Target, a Fibrobacter succinogenes major paralogous domain-containing protein from an unclassified Fibrobacter (possibly a single domain of it): MPTSSYFDMTNQFNEKVSYGEFTDPRDGHKYRTVSLKDGIYYTDTLVYFAENLNFGKMIAGGTVQGDSTKYCYDDDPWYCENGWGGLYTWSNAMNLPSVCDSVSLGSEQCNYSFARDKDGKLIDGEIIHQGLCPDGWHIANDGEWANLQTKSSNSVAYYMGSKVAGFGSNDYGLSILPTGCWIPLGGKFDSIKKYSLYWLPQQYPDYDDSAYGVIIQSIDVSRTARSVKTQAFPVRCVKNY

Starting design, a 72-residue minibinder: MDKQVKQQLKQLKDPYLFAKKKFKDSKKGKKIIKEIEELLEKLKGKSDEEVQELINKFVDEYIEYFIFQNKF

A model of the two together, with the target as the first chain:
């Protein structure tokens, strides 16, 4: 790899936010957390990681993930270690066997289920699926991302995004970074500075190899994206409630 | 054909069929469908190395479509 020019992370966080802190007992990684009530779907505060999950052993992009592994952008551990976090295939993020990237949940080869219906909608409220998140936390679900959309979707991405790379204003303190992803077609990391993408605990209907993701640009959030499960995205965790 | 190249072709086929099903009537959708069809024709008779190189170049040009099949 050519020598990369690393990002200046000085303004990753919003200094006006009173962050909490969580230490993952599995590996000692520390994460800032932010408590937010600024949503139309919840009357109580939710506690979000203000950093991407970084759990797992780094392996090279394109190696089948599992057993608590991750990629780091450009196969460079600096990104994992400096707030950009791990990149996880969908099955790995969900703490499922890698065969679940090829077949649907509930099939004989992937006989698992989340608390949601056949269309991936919440059953009686929220999907609470731990995946690779630490004990007491779960993969941020569709409702929890929707909670961050208060009055208008036109500005919500900008309020989520860190000032790093000019991505956002970070008014919410979530400090979302434009992480890019791993793409198995072509076998590469791509789209750093352009997008942040997050797995949802939700399969895409009628496509065994696909799941929903959240796409965050500086001006737009989409929660309806279809993505191939063997792509690798960051993960955000929400405290159980 | 090499196992890796077969996997790449399979991974190209799914987004192609998805575009034909979901995006065939839009300007961007018609373009990506046509471009993938032209790519598939170019791949005929190529060595595994040439196939992989052509796929890599095509993915670079249309990266957003292959990351997420949304808004075409």
């Amino acid at each position: 790899m050519p020598t990369s020019s690393y990002f200046d992370m000085t303004n990753q966080f919003n200094e006006k936010v009173s962050y909490g802190e969580f230490t993952d007992p599995r590996d000692g990684h520390k994460y800032r957390t932010v408590s937010l009530k600024d949503g139309i779907y919840y009357t109580d505060t939710l506690v979000y990681f203000a950093e991407n999950l970084n759990f797992g052993k780094m392996i090279a992009g394109g190696t089948v993930q599992g057993d608590s592994t991750k990629y780091c952008y450009d196969d460079d551990p600096w990104y994992c270690e400096n707030g950009w976090g791990g990149l996880y295939t969908w099955s790995n993020a969900m703490n499922l066997p890698s065969v679940c990237d090829s077949v649907s949940l509930g099939s004989e080869q992937c006989n698992y289920s989340f608390a949601r219906d056949k269309d991936g909608k919440l059953i009686d409220g929220e999907i609470i699926h731990q995946g690779l998140c630490p004990d007491g936390w779960h993969i941020a679900n569709d409702g929890e991302w929707a909670n961050l959309q208060t009055k208008s979707s036109n500005s919500v991405a900008y309020y989520m995004g860190s000032k790093v790379a000019g991505f956002g204003s970070n008014d919410y303190g979530l400090s979302i970074l434009p992480t890019g992803c791993w793409i198995p077609l072509g076998g590469k990391f791509d789209s750093i500075k352009k997008y942040s993408l997050y797995w949802l605990p939700q399969q895409y209907p009628d496509y065994d190899d696909s799941a929903y993701g959240v796409i965050i640009q500086s001006i737009d959030v989409s929660r309806t994206a279809r993505s191939v499960k063997t792509q690798a995205f960051p993960v955000r965790c929400v405290k159980n409630y | 054909m090499d196992k890796q190249v077969k996997q790449q072709l399979k991974q190209l086929k799914d987004p192609y069929l998805f575009a034909k099903k979901k995006f065939k009537d839009s300007k961007k959708g018609k373009k990506i469908i046509k471009e993938i069809e032209e790519l598939l024709e170019k791949l005929k008779g190529k060595s595994d190395e040439e196939v992989q190189e052509l796929i890599n170049k095509f993915v670079d040009e249309y990266i957003e479509y292959f990351i997420f099949q949304n808004k075409f």

The target site combines strands and loops. It offers nonpolar side chains such as Ile183, Leu185 and Ile215, the rings of Tyr195 and Tyr207, and charges such as Lys188, Asp190, Asp220 and Arg226. The binder, whose residues are numbered 1 to 72, meets it with helix 1, helix 3 and a terminal loop.

All structures and binding effects here are computed predictions, not laboratory measurements. Each step is compared with the baseline, the best design up to that point.

## Step 1: positions 56 and 60

What does N56Y+D60S do in helix 3?

Prediction: Computed binding goes down sharply. In the baseline, Asn56 only grazes target Gly186, while Asp60 forms a salt bridge with Lys188 and sits near the like charge of Asp190. The variant cannot be placed reliably, so its contacts are unknown. Either the bulky tyrosine or the lost charge could be responsible.

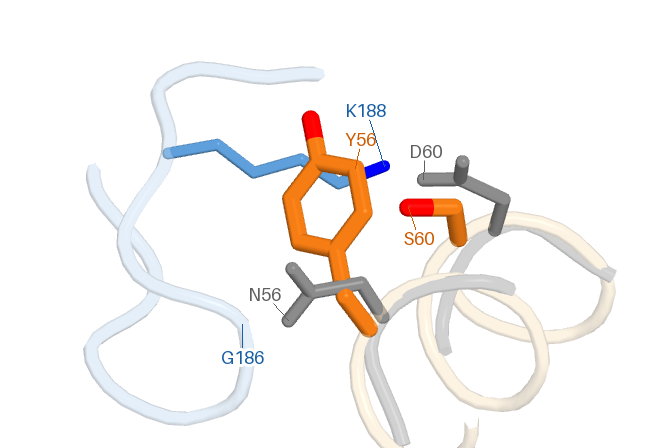
N56Y+D60S overlaid on the baseline pose near Gly186 and Lys188, with old side chains gray, new ones orange and target residues blue. These views use one predicted model apiece and draw its polar contacts as dashes; only those that persist from model to model count as bonds in the text.

## Step 2: positions 67 and 69

How does I67L+Q69P fare where helix 3 meets the loop?

Prediction: The variant is predicted to bind about as well, and is not kept. Leu67 adds target Ile183 to its Cys181 contact but drops a backbone hydrogen bond to Gln231. Pro69, lacking a hydrogen-bond donor, rests against Arg226 where glutamine bonded to it. Binder Asn70 trades Ser222 for the backbone of Thr224 and Arg226, and Lys71 loses its salt bridge to Asp220. Gains and losses seem to cancel.

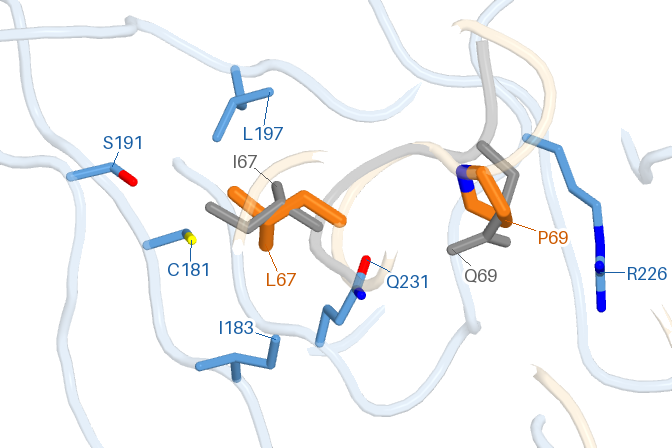
I67L+Q69P with target Cys181, Ile183, Arg226 and Gln231.

## Step 3: positions 68 and 70

What happens with F68R+N70D in the loop?

Prediction: This design is expected to be a stronger binder and becomes the baseline. Phe68 lay against target Tyr195, Leu197 and Ile215. Arg68 keeps Tyr195 and Ile215, and adds a hydrogen bond to Gln217 and a salt bridge to Asp220. Arginine plausibly suits this spot because its stem covers nonpolar surface while its tip reaches polar partners. Asp70 retains asparagine's contacts with Ser222 and Ala225. Binder Glu64 also gains a salt bridge to Lys194, while residues 67 and 69 lose backbone hydrogen bonds.

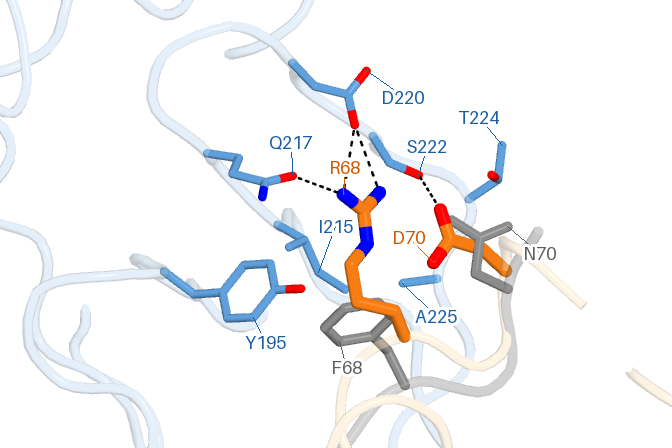
F68R+N70D with target Tyr195, Ile215, Gln217, Asp220 and Ser222.

## Step 4: positions 11 and 60

What is the effect of Q11M+D60S?

Prediction: Computed binding goes up, and both mutations carry forward. In helix 1, Met11 lies against target Pro184 as glutamine did, perhaps a better match for that nonpolar ring. Ser60 replaces the salt bridge to Lys188 with a hydrogen bond and removes a negative charge near target Asp190. Either mutation could supply the gain. Since Ser60 is tolerated here, Tyr56 becomes the likelier cause of the drop in step 1.

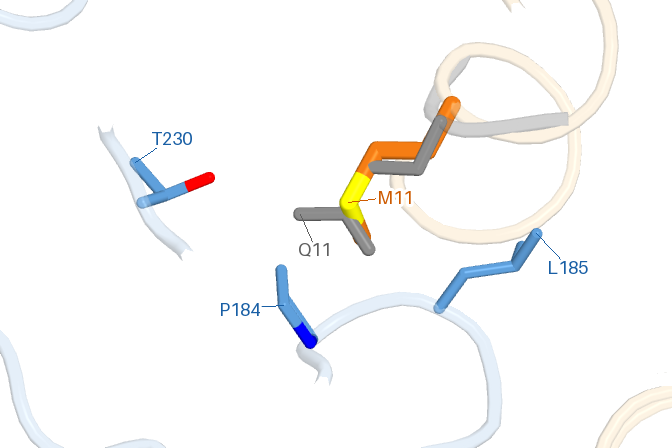
Q11M with target Pro184, Leu185 and Thr230.

## Step 5: positions 55 and 63

How does helix 3 respond to I55S+I63N?

Prediction: The variant is predicted to bind much worse. Ile55 sat against target Leu185, whereas Ser55 merely brushes Gly186. Asn63 swaps isoleucine's packing against Asp190 for hydrogen bonds to Asp190 and Lys194. The binder shifts, and helix 1 loses contacts with Pro184, Leu185 and Arg226. The new polar bonds apparently cannot replace the nonpolar packing.

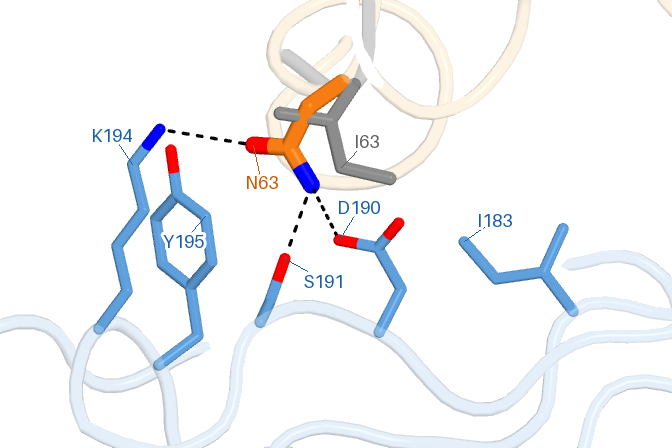
I63N with target Ile183, Asp190, Lys194 and Tyr195.

## Step 6: positions 68 and 71

Where does R68L+K71Y leave the design?

Prediction: A far weaker binder is expected. Leu68 still touches target Tyr195 and Ile215, but cannot make arginine's bonds to Gln217 and Asp220. Tyr71 leans on Ser222 in place of lysine's salt bridge to Asp220, and binder Asp70 loses its bond to Ser222. Leaving Asp220 without either positive partner is a likely cause.

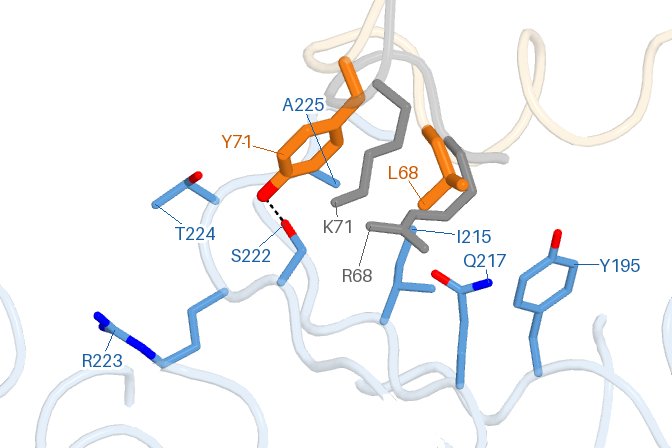
R68L+K71Y with target Tyr195, Ile215, Gln217 and Ser222.

## Step 7: positions 8 and 21

What does Q8R+K21A do in helix 1?

Prediction: Computed binding falls a long way, and no dependable pose emerges. Gln8 had hydrogen-bonded to the backbone of target Pro184 and Gly186 while lying against Leu185; Lys21 hardly reached Tyr207. Position 8 is therefore the likelier culprit, as a longer, charged arginine may not reproduce the amide's fit.

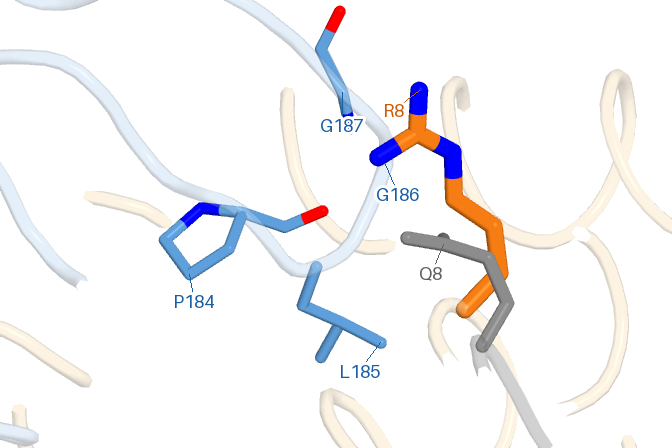
Q8R overlaid on the baseline pose, with target Pro184, Leu185 and Gly186.

## Step 8: positions 56 and 67

How does N56E+I67S fare?

Prediction: This variant is predicted to bind far worse, and its placement is uncertain. In the baseline, Asn56 bonds to the backbone of target Gly186 and rests against Lys188, while Ile67 contacts Tyr195 and Ile215. Glutamate lacks asparagine's side-chain donor, and serine offers little nonpolar surface. Either loss could matter.

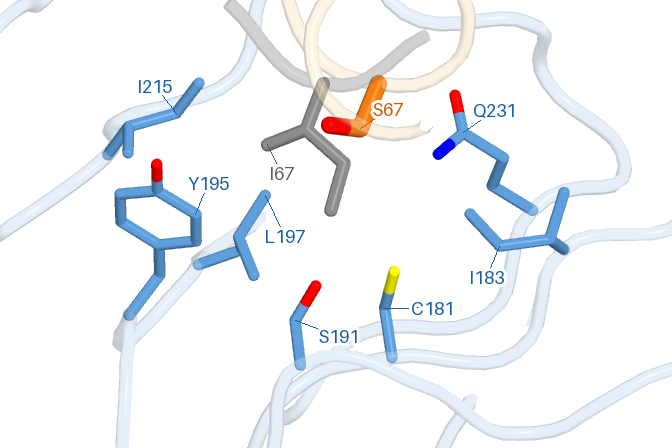
I67S with target Cys181, Ile183, Tyr195 and Ile215.

## Step 9: positions 55 and 71

What follows from I55V+K71F?

Prediction: Computed binding drops steeply. Val55 still meets target Leu185, though with one carbon fewer than isoleucine. Phe71 gives up the salt bridge to Asp220 and finds no lasting partner, and binder Arg68 loses contact with Tyr195. Together with step 6, this suggests that a positive charge suits position 71 better than a ring, although neither step changes it alone.

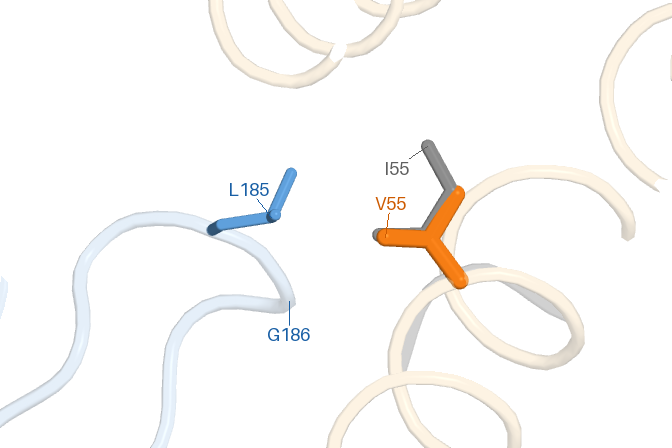
I55V with target Leu185 and Gly186.

## Step 10: positions 8 and 12

What is the effect of Q8E+L12V in helix 1?

Prediction: The design is expected to be a much weaker binder. Glu8 keeps a hydrogen bond to the backbone of target Gly186 but loses glutamine's contacts with Pro184 and Leu185. A carboxylate can accept a bond from the backbone but cannot donate one, which may explain the loss at Pro184. Val12 still touches Leu185, though it is shorter than leucine and less suited to a helix.

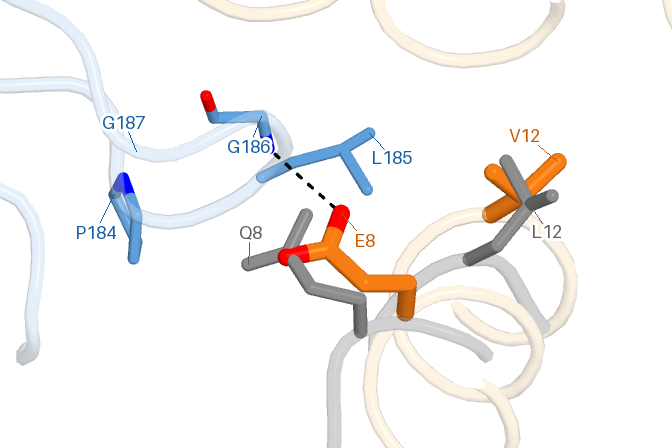
Q8E+L12V with target Pro184, Leu185 and Gly186.

## Step 11: positions 56 and 66

What happens with N56W+F66V in helix 3?

Prediction: Computed binding goes down heavily, leaving no trustworthy pose. Tryptophan may be too large for the spot where Asn56 meets target Gly186 and Lys188. Valine, meanwhile, has much less reach than the Phe66 ring that lay against Leu185. The two effects cannot be separated.

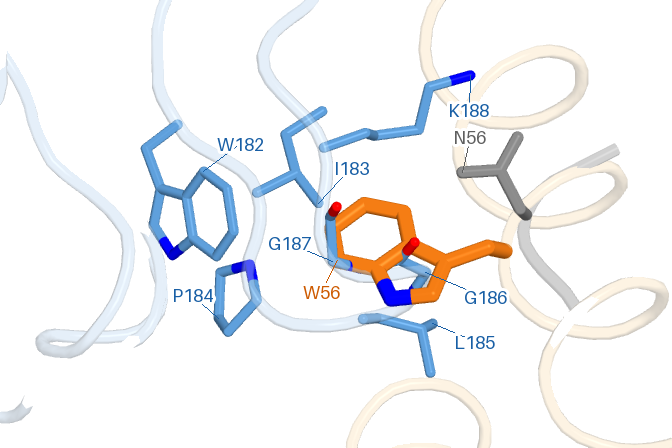
N56W overlaid on the baseline pose, with target Leu185, Gly186 and Lys188.

## Step 12: positions 52 and 66

How does helix 3 respond to Q52L+F66A?

Prediction: The variant is predicted to bind much worse, and cannot be positioned with confidence. Gln52 has no persistent target contact in this baseline, whereas Phe66 helps cover target Leu185. Removing the ring is the more plausible cause, in line with step 11.

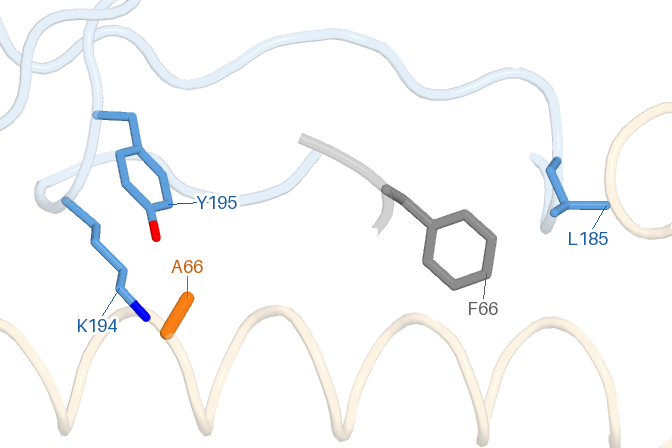
F66A overlaid on the baseline pose, with target Leu185, Lys194 and Tyr195.

## Step 13: positions 42 and 67

Where does K42E+I67L leave the design?

Prediction: It is predicted to bind better and becomes the baseline. Ile67 touched target Tyr195 and Ile215; Leu67 keeps Tyr195 and trades Ile215 for Cys181 and Ile183. Binder Ser60 also gains a hydrogen bond to Asp190. Position 42, in helix 2, stays off the interface, so contacts cannot explain any effect it has. Leucine's shape may fit this nonpolar patch better, but the same mutation brought no net gain alongside Q69P in step 2, so the credit is uncertain.

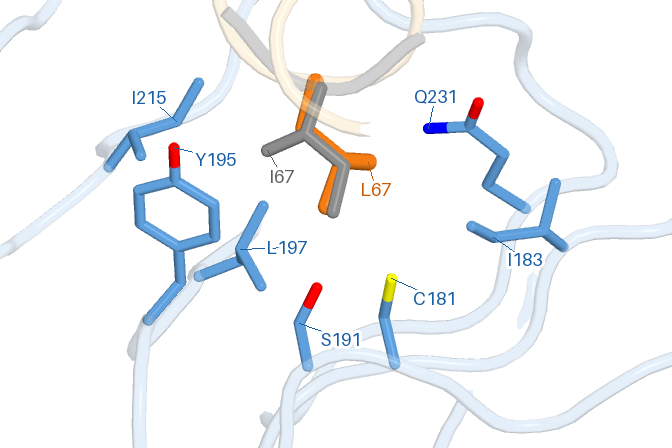
I67L with target Cys181, Ile183, Tyr195 and Ile215.

## Step 14: positions 55 and 56

What does I55L+N56T do in helix 3?

Prediction: Computed binding goes down by a wide margin. Leu55 still contacts target Leu185. Thr56 keeps the bond to the Gly186 backbone but loses the hydrogen bonds and packing that Asn56 makes with Lys188 in this baseline. The binder shifts, and Leu67 comes away from Cys181 and Ile183. Even modest changes of shape here seem able to disturb the far end of the helix.

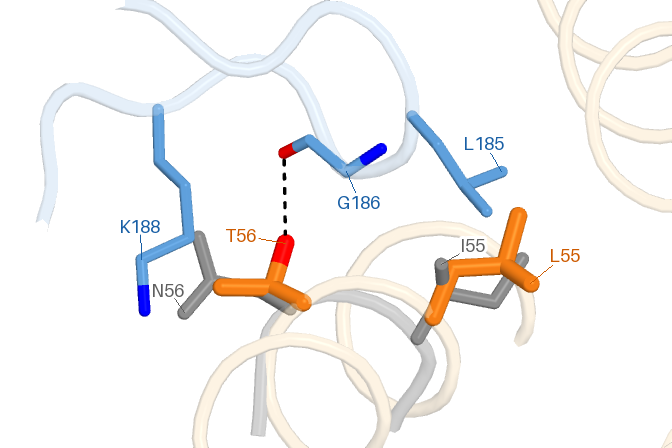
I55L+N56T with target Leu185, Gly186 and Lys188.

## Step 15: positions 56 and 63

How does N56Y+I63V fare?

Prediction: A far weaker binder is expected, with no reliable pose. Tyrosine replaces the amide that bonded to target Gly186 and Lys188, and valine shortens the side chain that lay against Asp190. Tyrosine, glutamate, tryptophan and threonine at position 56 all accompany large predicted losses. This suggests that asparagine's particular size and bonding matter, although each came with a second mutation.

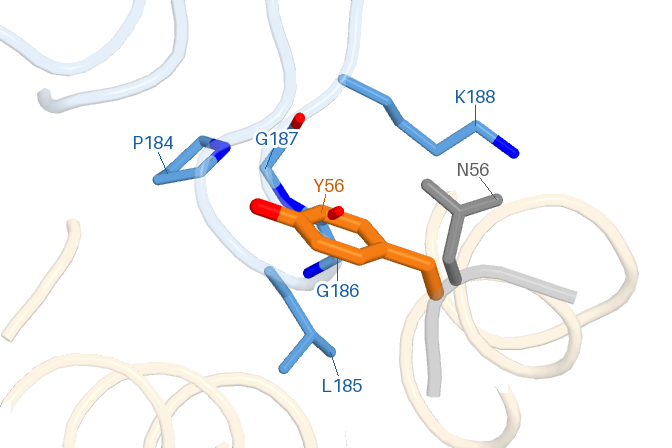
N56Y overlaid on the baseline pose, with target Gly186, Gly187 and Lys188.

## The best design

The design from step 13 is the best overall. It carries Q11M+K42E+D60S+I67L+F68R+N70D, has a confidently modelled interface, and is predicted to bind far better than the start.

Final sequence: MDKQVKQQLKMLKDPYLFAKKKFKDSKKGKKIIKEIEELLEELKGKSDEEVQELINKFVSEYIEYFLRQDKF

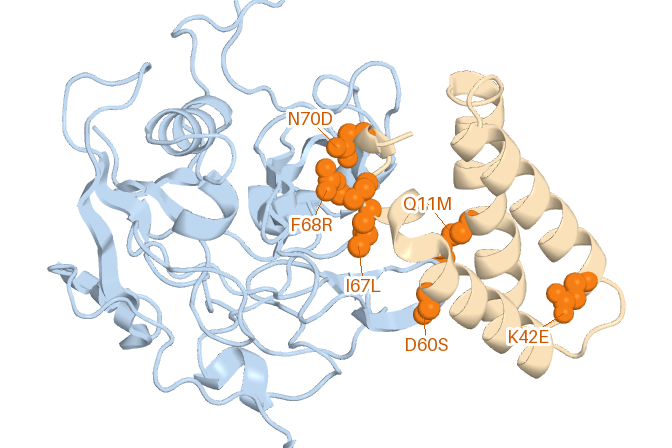
The final complex, with the target pale blue, the binder pale orange and the side chains that differ from the start as orange spheres.

## What this target wants

The predictions favor a nonpolar enclosure for target Leu185, built from binder Met11, Leu12, Ile55, Val59 and Phe66. Compact amides secure the same stretch: Gln8 bonds to the backbone of Pro184 and Gly186, and Asn56 to Gly186 and Lys188. Along helix 3, the favored set is a small hydroxyl at 60 between Lys188 and Asp190, isoleucine at 63, and leucine at 67 against Cys181, Ile183 and Tyr195.

In the loop, the predictions favor positive charges for target Asp220, from Lys71 and from Arg68, which also reaches Tyr195, Ile215 and Gln217. Binder Asp14 and Phe18 contact Arg226 and, for the ring, Tyr207, but neither was varied.

The changes to avoid are replacing the amides at 8 and 56, shrinking the side chains around Leu185, reshaping Ile55, putting polar residues at 63 or 67, and removing the positive charges at 68 and 71. Because every step pairs two mutations, these single-position preferences remain inferences.